Designing a minibinder for bacterial ribonuclease Z

The starting design is a 78-residue helical minibinder set against the strands and loops of ribonuclease Z, a tRNA-processing enzyme. All structures and binding outcomes here are computed, not measured.

Target: MSSRALVVLGTASQVPTRRRNQNGYFVRWDEVGFLVDPGEGTQRQMILAGVRASRIHHICITHFHGDHCLGLAGVIQRISLDDVPHEVYVHYPASGEQYFQRLRRASIFKDRSRLVPRPFTGPGVVFATDQFVLSTDELSHTVPTYGFRIQEPDGMSLDRTALTAAGLKGPVVGQLVREGKVTVDGRTVCLEDVSTPRPGQSLAIVMDTRPCEGAVRLARSADLLVCESTYLQTEVHEAWERGHMTAGQAARLAVDASARKLVLSHFSQRHPDETVFLEEAQPIFPDCIAAEDCMVIPVPKRART

Starting design: MRVAYLFVQFIRFVFGRRRRREVLEELNKVLGDPEKSRKFARDLIKKYKGKLEEFKKEYRKNNPDPEEMDAYFDKILS

The predicted pose of the binder on its target:
């Protein structure tokens, strides 16, 4: 059974509040876990949200502002302390190599982690398996910044009408799926003949950016879009100068990209009541959530075609 | 030039489950290096040129705007 969800670890921007840790997200993608932007305090938020270090397979750093990376040091040491038995890949902009190295060696500890640095230099695929593809695209911030997309590859769904028309039922259908073809009554039926394409699920992370083309590409048809909403539209000039979005702009992105569900996060501490962001966004994009720390949001499932 | 998701779709079109896993593992080894990534992609596309034409045909069936696909493969091979 596939289990895909966003576990929100921190929803503040640069300045944390009593309710909101610095930025951070964990994405559960079946048996694979992605930790995105571990801001300061992320290890504590992992404990509160029930996220074990052994569940982390990928760490994704959008950029090296502190509220997106200062918790990396503690998370690396926890991965070592817990003797996590698998590789943990760390994806980060190559331009920030010095900051990654400083965080990796921030204090004395015996490093038993299987940490694998994966610096990247531009848009594109950074990791690919048969189950998912992790990719990046350029964002528009005040320092080199990238978003991330997790994409399930498109598959094939068995077409019940086509199976019936082909006279296939019972164990032979299992054989068809395993082997790609089967011969029944002297005729060969290929899996493609009784299947239709099934679009894969997707999740996009668009943090710390002005509206930009890269954000639209990342968010395109995303089932779940996690987008920064640092400011309100009345603050749009300041948002632009600081390399951020308003809630209205985040909602417009979701519309323009044809996303299915929008999660707003990265709120400025000047707005302690997050409902103001939701009130701005929902008239533009109704299926919108204002994130809270430790919230769990399932990735919307695709209907069968 | 880095590898696009579209190239991963091409790999999935060409190779069955076991061989595909091996190809993707080799791809992961070079994804951090743009020059090696492009060489990997070009070499594979050239080796399976006939499959590329089949892939493009199948892609168009499910994608009404194939211009990005055509541009990507043209650019890799240039």
């Amino acid at each position: 059974m596939s289990s895909r969800a966003l576990v929100v670890l921190g929803t503040a921007s640069q300045v944390p509040t009593r309710r909101r840790n610095q930025n951070g997200y964990f994405v559960r993608w079946d048996e694979v876990g992605f930790l995105v932007d571990p801001g300061e305090g992320t290890q504590r938020q992992m404990i509160l949200a029930g996220v074990r270090a052994s569940r982390i397979h990928h760490i994704c750093i959008t950029h090296f502002h502190g509220d997106h990376c200062l918790g990396l040091a503690g998370v690396i040491q926890r991965i070592s302390l817990d003797d996590v038995p698998h590789e943990v890949y760390v994806h980060y902009p190559a331009s920030g190599e010095q900051y990654f190295q400083r965080l990796r060696r921030a204090s004395i500890f015996k490093d038993r982690s299987r940490l694998v640095p994966r610096p990247f230099t531009g848009p594109g695929v950074v990791f690919a398996t048969d189950q998912f593809v992790l990719s990046t695209d350029e964002l528009s911030h005040t320092v080199p910044t990238y978003g991330f997309r997790i994409q399930e590859p498109d598959g094939m769904s068995l077409d019940r009408t086509a199976l019936t028309a082909a006279g296939l039922k019972g164990p032979v259908v299992g054989q068809l799926v395993r082997e790609g073809k089967v011969t029944v009554d002297g005729r060969t039926v290929c899996l493609e003949d009784v299947s239709t394409p099934r679009p894969g699920q997707s999740l996009a992370i668009v943090m710390d950016t002005r509206p930009c083309e890269g954000a639209v590409r990342l968010a395109r048809s995303a089932d779940l879009l996690v987008c920064e909403s640092t400011y309100l539209q009345t603050e749009v000039h300041e948002a632009w100068e600081r390399g951020h979005m308003t809630a209205g702009q985040a909602a417009r992105l979701a519309v323009d990209a044809s996303a299915r569900k929008l999660v707003l996060s990265h709120f400025s501490q000047r707005h302690p009541d997050e409902t103001v962001f939701l009130e701005e966004a929902q008239p533009i994009f109704p299926d919108c959530i204002a994130a809270e720390d430790c919230m769990v949001i399932p990735v919307p499932k695709r209907a069968r075609t | 030039m880095r590898v696009a998701y579209l190239f991963v779709q091409f790999i999935r079109f060409v190779f069955g489950r076991r061989r595909r896993r091996e190809v993707l593992e080799e791809l992961n080894k070079v994804l951090g290096d743009p020059e090696k990534s492009r060489k990997f992609a070009r070499d594979l596309i050239k080796k399976y040129k006939g499959k590329l034409e089949e892939f493009k045909k199948e892609y168009r069936k499910n994608n009404p705007d194939p211009e990005e696909m055509d541009a990507y493969f043209d650019k890799i091979l240039s």

The binder's opening loop runs along target residues Gly122 to Val125. Its first helix reaches Asp130, Val133, Gln151 and Pro153, while its second lies across Val125 to Asp130. Each design modifies the incumbent, the best design so far, which is initially this one.

1. Val3Tyr/Pro34His. Binder Val3 packs against target Val125 and shares a backbone hydrogen bond with it; Pro34 grazes target Thr121. The pair may render the binder far less potent at binding than the incumbent. Tyr3 finds no steady partner, the pose shifts, and binder Arg2 loses target Gly122 and Pro123. His34 still grazes Thr121, so tyrosine's bulk is the likelier cause.

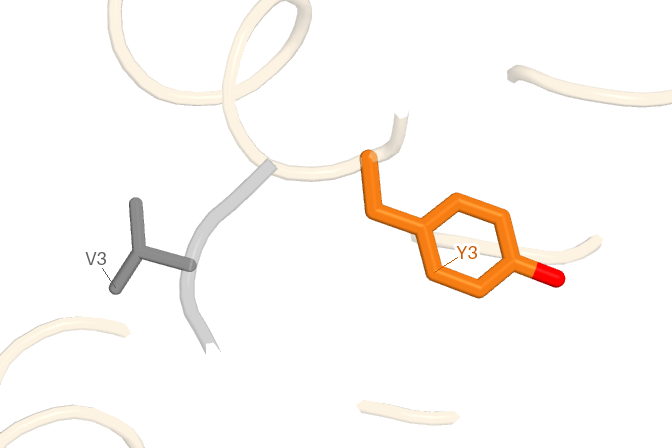
Val3Tyr, with the old binder overlaid on the new pose and no target residue near enough to draw; close-ups show old side chains gray, new ones orange and target residues blue. Each close-up shows one of several predicted models, with close polar atoms joined by dashes; the text counts only contacts that most of the models share.

2. Asn28Ala/Leu31Val/Asn62Arg. Binder Asn28 hydrogen-bonds with target Arg118 and Ala128 and packs on Phe127. Leu31 covers target Val125, Val126 and Phe127, while Asn62 has no steady contact. Predicted binding versus the incumbent: much weaker. No reliable pose emerges. Shortening two neighboring interface side chains plausibly costs both packing and hydrogen bonding.

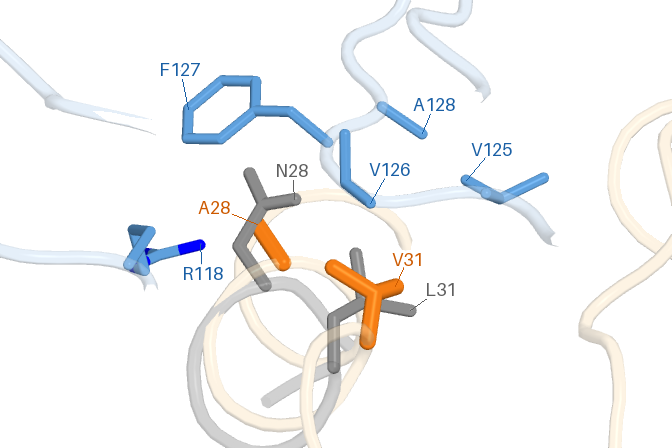
Leu31Val and Asn28Ala beside target Arg118 and Val125 to Ala128.

3. Val3Leu/Arg12Lys/Gly32Met. Val3 pairs with target Val125, Arg12 salt-bridges target Asp130 and rests on Pro153, and Gly32 brushes target Pro119. These substitutions make predicted binding little different, and the incumbent stays. Leu3 keeps the backbone bond but loses its packing. Lys12 retains Pro153 and trades Asp130 for the backbone of Asp154, while Met32 meets target Arg118, Phe120 and Val126. Gains and losses may cancel.

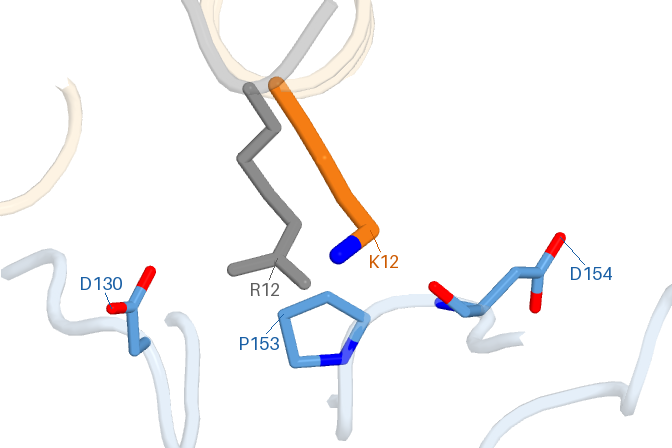
Arg12Lys with target Asp130, Pro153 and Asp154.

4. Arg12Glu/Leu31Phe/Glu68Leu. Arg12 and Glu68 form salt bridges with target Asp130 and Arg220, respectively, and Leu31 covers target Val125 to Phe127. The modelled interface is likely far worse than the incumbent's. The binder cannot be placed confidently. Glu12 would put negative charge near Asp130, and Phe31 may crowd the strand, but their effects cannot be separated.

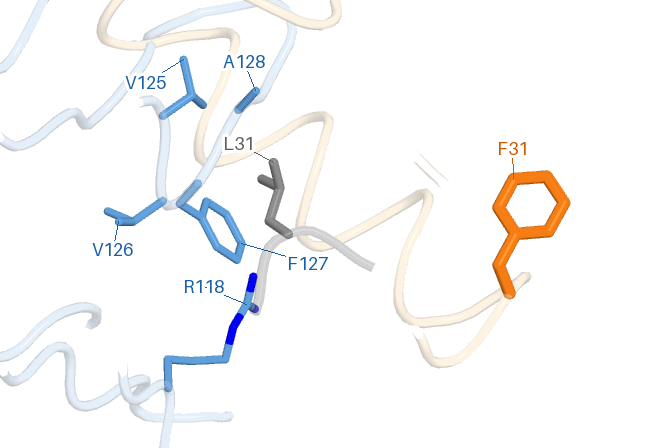
Leu31Phe, overlaid on the earlier pose, with target Arg118 and Val125 to Ala128.

5. Tyr5Glu/Leu31Phe/Glu68Asp. Tyr5 lies against target Val133 and Gln151, Leu31 against Val125 to Phe127, and Glu68 pairs with Arg220. With these changes, predicted affinity will probably fall sharply. Glu5 keeps only Gln151, and the shorter Asp68 loses its salt bridge. Phe31 adds target Ala128, but the pose moves and binder Arg2 leaves Gly122 and Pro123. The ring may fit only by displacing the binder.

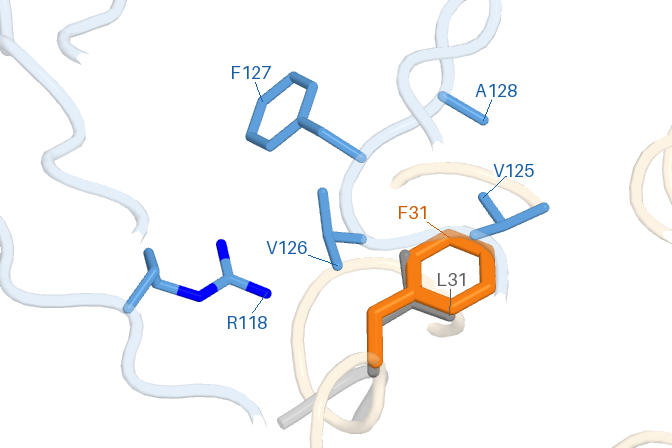
Leu31Phe against target Arg118 and Val125 to Ala128.

6. Arg17Lys/Glu68Gln. Arg17 only skims target Asp130, and Glu68 bridges to target Arg220. Computed binding with this pair roughly holds, leaving the incumbent in place. Lys17 skims Asp130 as before, while Gln68 has no steady partner. The Arg220 salt bridge therefore seems dispensable.

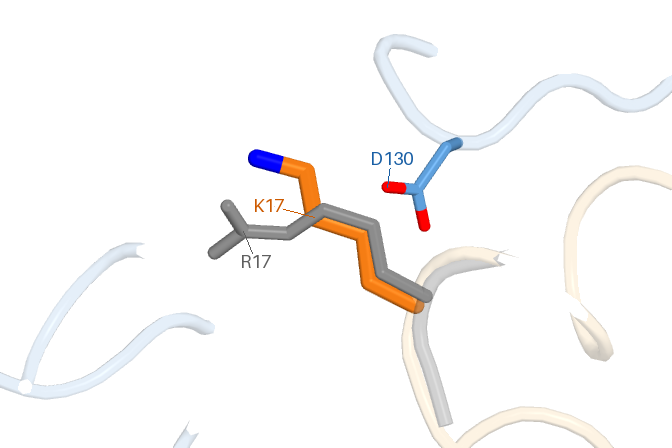
Arg17Lys near target Asp130.

7. Arg2Leu/Arg12Asp. Arg2 hydrogen-bonds to the backbone of target Gly122 and Val125 and packs on Gly122 and Pro123; Arg12 engages Asp130 and Pro153. The pair may make the binder less potent at binding than the incumbent. Leu2 packs on target Pro123 and Gly124, but Asp12 hardly reaches Pro153, and binder Val3 and Val8 lose their packing. As in design 4, an acid near Asp130 is a plausible liability.

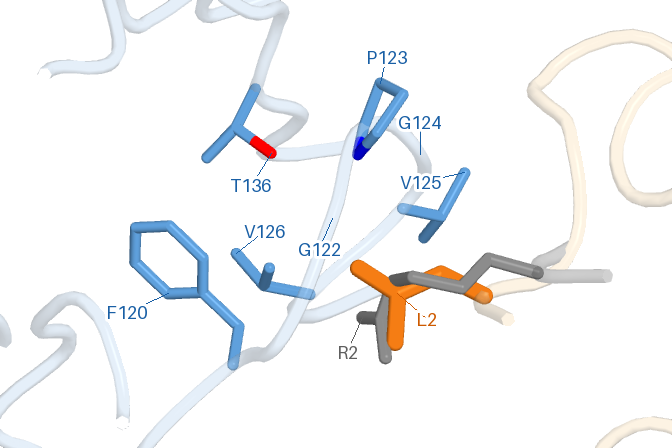
Arg2Leu among target Phe120, Gly122 to Val126 and Thr136.

8. Val3Met/Asn28Tyr/Pro34Tyr. Val3 pairs with target Val125, Asn28 touches Arg118, Phe127 and Ala128, and Pro34 lightly meets Thr121. Against the incumbent, expected binding is far weaker. No dependable pose is found. Tyrosine may be too large to reproduce asparagine's close hydrogen bonding, although the other substitutions could contribute.

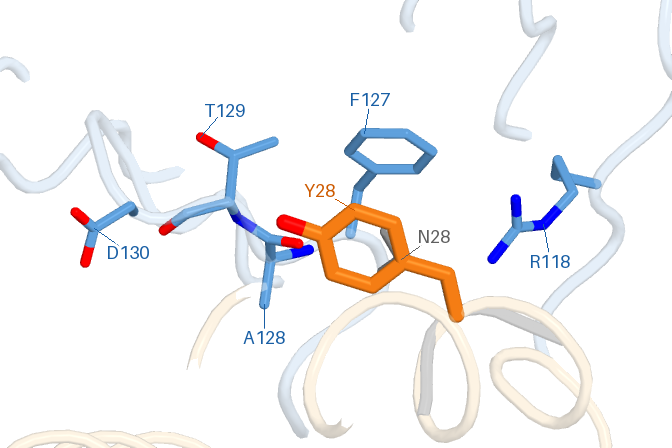
Asn28Tyr, overlaid on the earlier pose, with target Arg118 and Phe127 to Asp130.

9. Arg17Ser/Leu31Tyr. Arg17 sits at the fringe of target Asp130, and Leu31 packs on Val125 to Phe127. The substitutions make predicted binding much weaker. The model settles on no convincing pose. Since Arg17 makes so little contact, suspicion falls mainly on the large, polar-tipped ring at position 31.

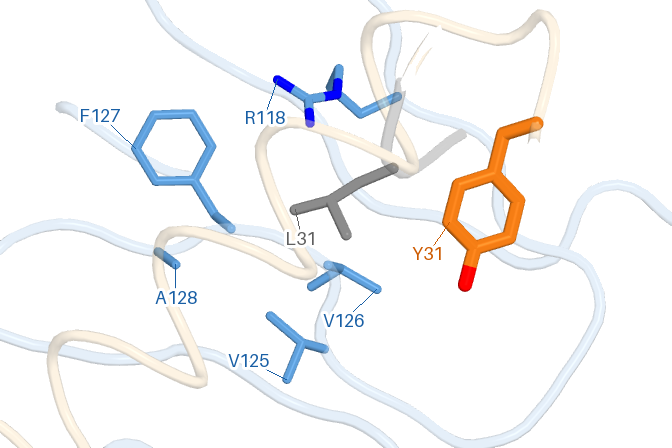
Leu31Tyr, overlaid on the earlier pose, with target Arg118 and Val125 to Ala128.

10. Arg17Glu/Arg20Met. Both arginines face target Asp130, Arg17 glancingly and Arg20 through a salt bridge. The computed interface is likely much poorer than the incumbent's. Glu17 makes no steady contact, and Met20 merely packs on Asp130. The pose shifts: binder Arg21 takes up the salt bridge, and Arg2 leaves Gly122 and Pro123 for Asp154. Reducing positive charge near Asp130 probably unsettles the arrangement.

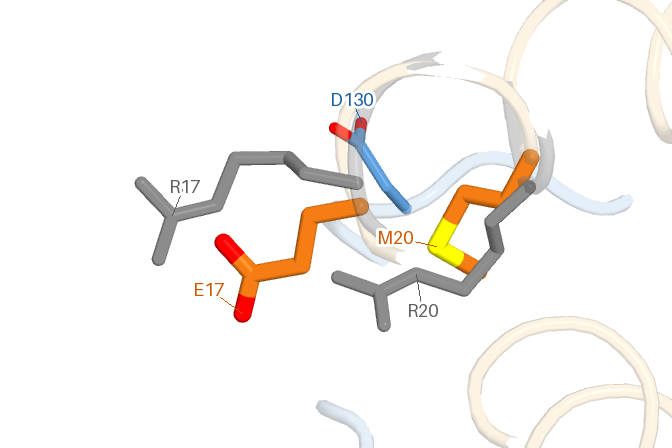
Arg20Met and Arg17Glu around target Asp130.

11. Val3Ile/Arg12Phe. Val3 holds target Val125 through backbone and side chain, while Arg12 bonds to Asp130 and packs on Pro153. With this pair, predicted affinity will probably increase, and the design becomes the incumbent. Ile3 preserves both Val125 contacts, and Phe12 packs on Asp130 and Pro153. Binder Arg21 now salt-bridges Asp130, Leu24 gains target Ala128, and Arg2 moves its hydrogen bonding to Thr121. Aromatic rings stack well on proline, and Arg21 may replace the lost charge, but neither substitution is tested alone.

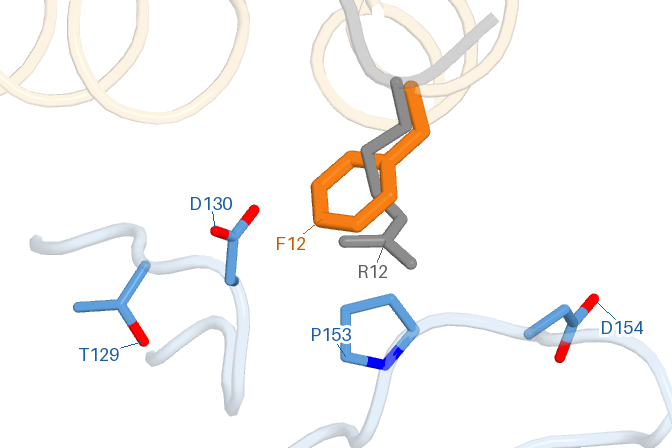
Arg12Phe with target Thr129, Asp130, Pro153 and Asp154.

12. Ile3Pro/Val8Ile/Arg21Leu. In the new incumbent, Ile3 and Val8 both touch target Val125, and Arg21 bridges to Asp130. Modelled binding with these substitutions worsens. Pro3 loses Val125, Ile8 packs on target Val133 instead, and Leu21 only rests against Asp130, though binder Arg17 gains a salt bridge there. Proline lacks an amide hydrogen, which may explain the lost backbone pairing.

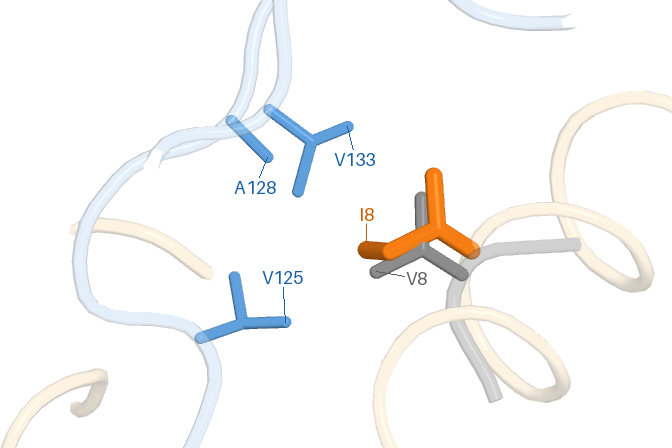
Val8Ile among target Val125, Ala128 and Val133.

13. Arg2Ala/Ala4Ser/Gly50Lys. Arg2 hydrogen-bonds to target Thr121 and packs along Thr121 to Pro123. Ala4 brushes Val125, and Gly50 has no steady contact. The trio may leave the binder about as potent at binding as the incumbent, which stays. Ala2 just grazes Pro123, Ser4 still brushes Val125, and Lys50 finds no partner. Arg2's many contacts apparently contribute little.

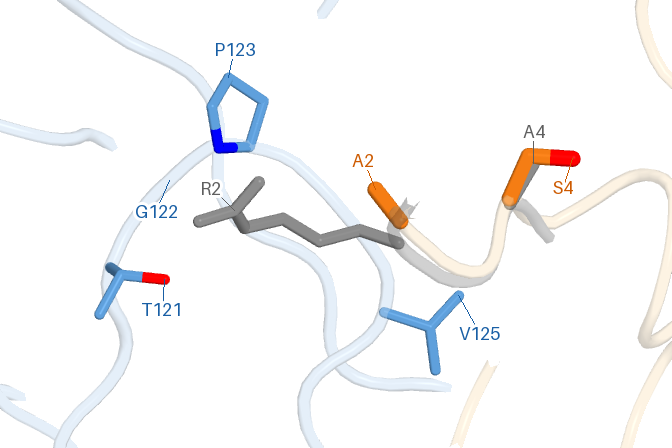
Arg2Ala and Ala4Ser near target Thr121 to Pro123 and Val125.

14. Leu24Met/Leu31Phe. Leu24 packs on target Ala128 and Thr129, and Leu31 on Val125 and Val126. Predicted binding relative to the incumbent: far weaker. No trustworthy pose results. Every design replacing Leu31, with a smaller or a larger residue, fares poorly. That suggests a close fit, though other substitutions always accompany the change.

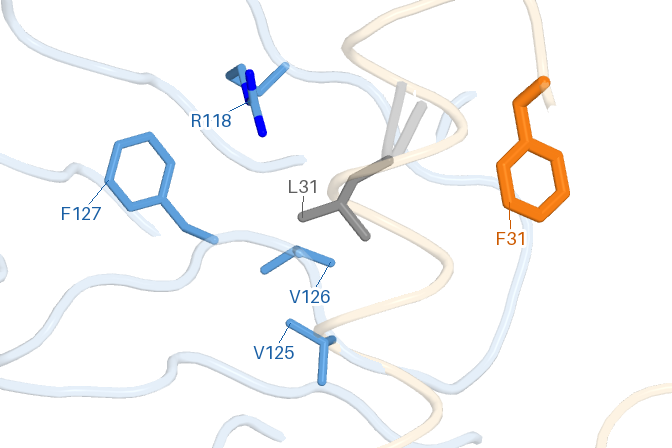
Leu31Phe, overlaid on the earlier pose, with target Arg118 and Val125 to Phe127.

15. Arg2Lys/Val8Lys/Arg17Ala. Arg2 lies along target Thr121 to Pro123, Val8 packs on Val125, and Arg17 skirts Asp130. Together these make expected binding much weaker. The binder's placement is uncertain. Because position 2 tolerates alanine, a likelier cause is the charge of Lys8 against a hydrophobic patch, perhaps compounded by losing Arg17.

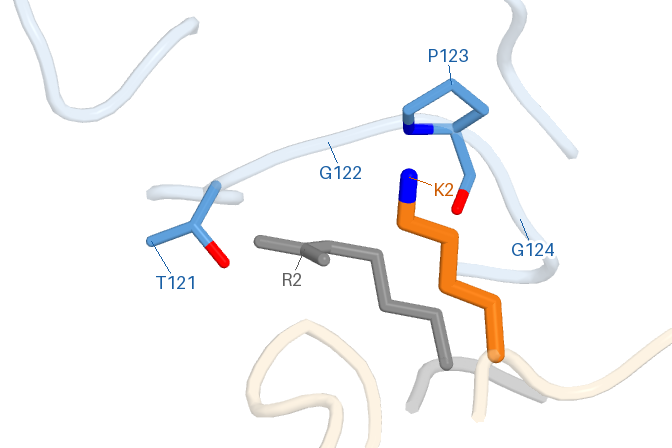
Arg2Lys beside target Thr121 to Gly124.

16. Arg2Gly/Gly32Thr/Asn63Phe. Arg2 contacts target Thr121 to Pro123, Gly32 brushes Pro119, and Asn63 has no steady partner. The modelled interface is likely better than the incumbent's, and these substitutions are kept. Gly2 only grazes Pro123, but Thr32 packs on target Arg118, and Phe63 settles against Asp154, Gly155, Pro197 and Pro199. Binder Tyr5 gains target Pro153 and a hydrogen bond to Asp154, while Val8 gains Ala128 as Leu24 loses it. The new aromatic packing could explain the gain, although no design isolates it.

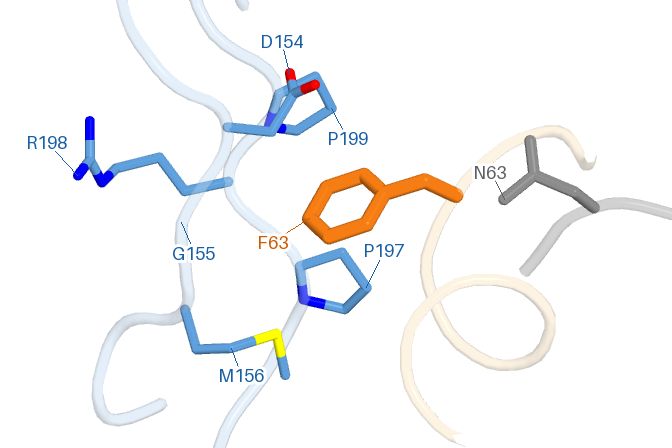
Asn63Phe, with the old binder overlaid on the new pose, among target Asp154 to Met156 and Pro197 to Pro199.

Design 16 is the best overall, carrying Arg2Gly/Val3Ile/Arg12Phe/Gly32Thr/Asn63Phe. It is predicted to bind better than the start, with a confidently modelled interface.

Final design: MGIAYLFVQFIFFVFGRRRRREVLEELNKVLTDPEKSRKFARDLIKKYKGKLEEFKKEYRKNFPDPEEMDAYFDKILS

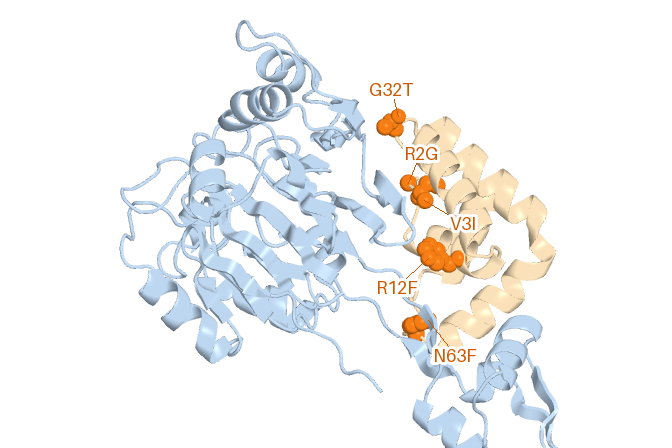
The final complex, with the target pale blue, the binder pale orange and side chains that differ from the start as orange spheres.

The predictions favor a binder that fits closely along target Val125 to Thr129. That means an aliphatic residue such as isoleucine at binder position 3 with its backbone bond intact, a small hydrophobic residue at 8, asparagine at 28, and leucine at 24 and 31. They also favor arginines at 20 and 21 facing target Asp130, and aromatic rings at 5, 12 and 63 against the surfaces around target Pro153 and Pro197. Binder Arg2 and Glu68 appear expendable. Since substitutions always come in groups, the cautions are inferences: avoid acids near Asp130, charge at 5 or 8, proline at 3, and bulky rings at 3, 28 or 31.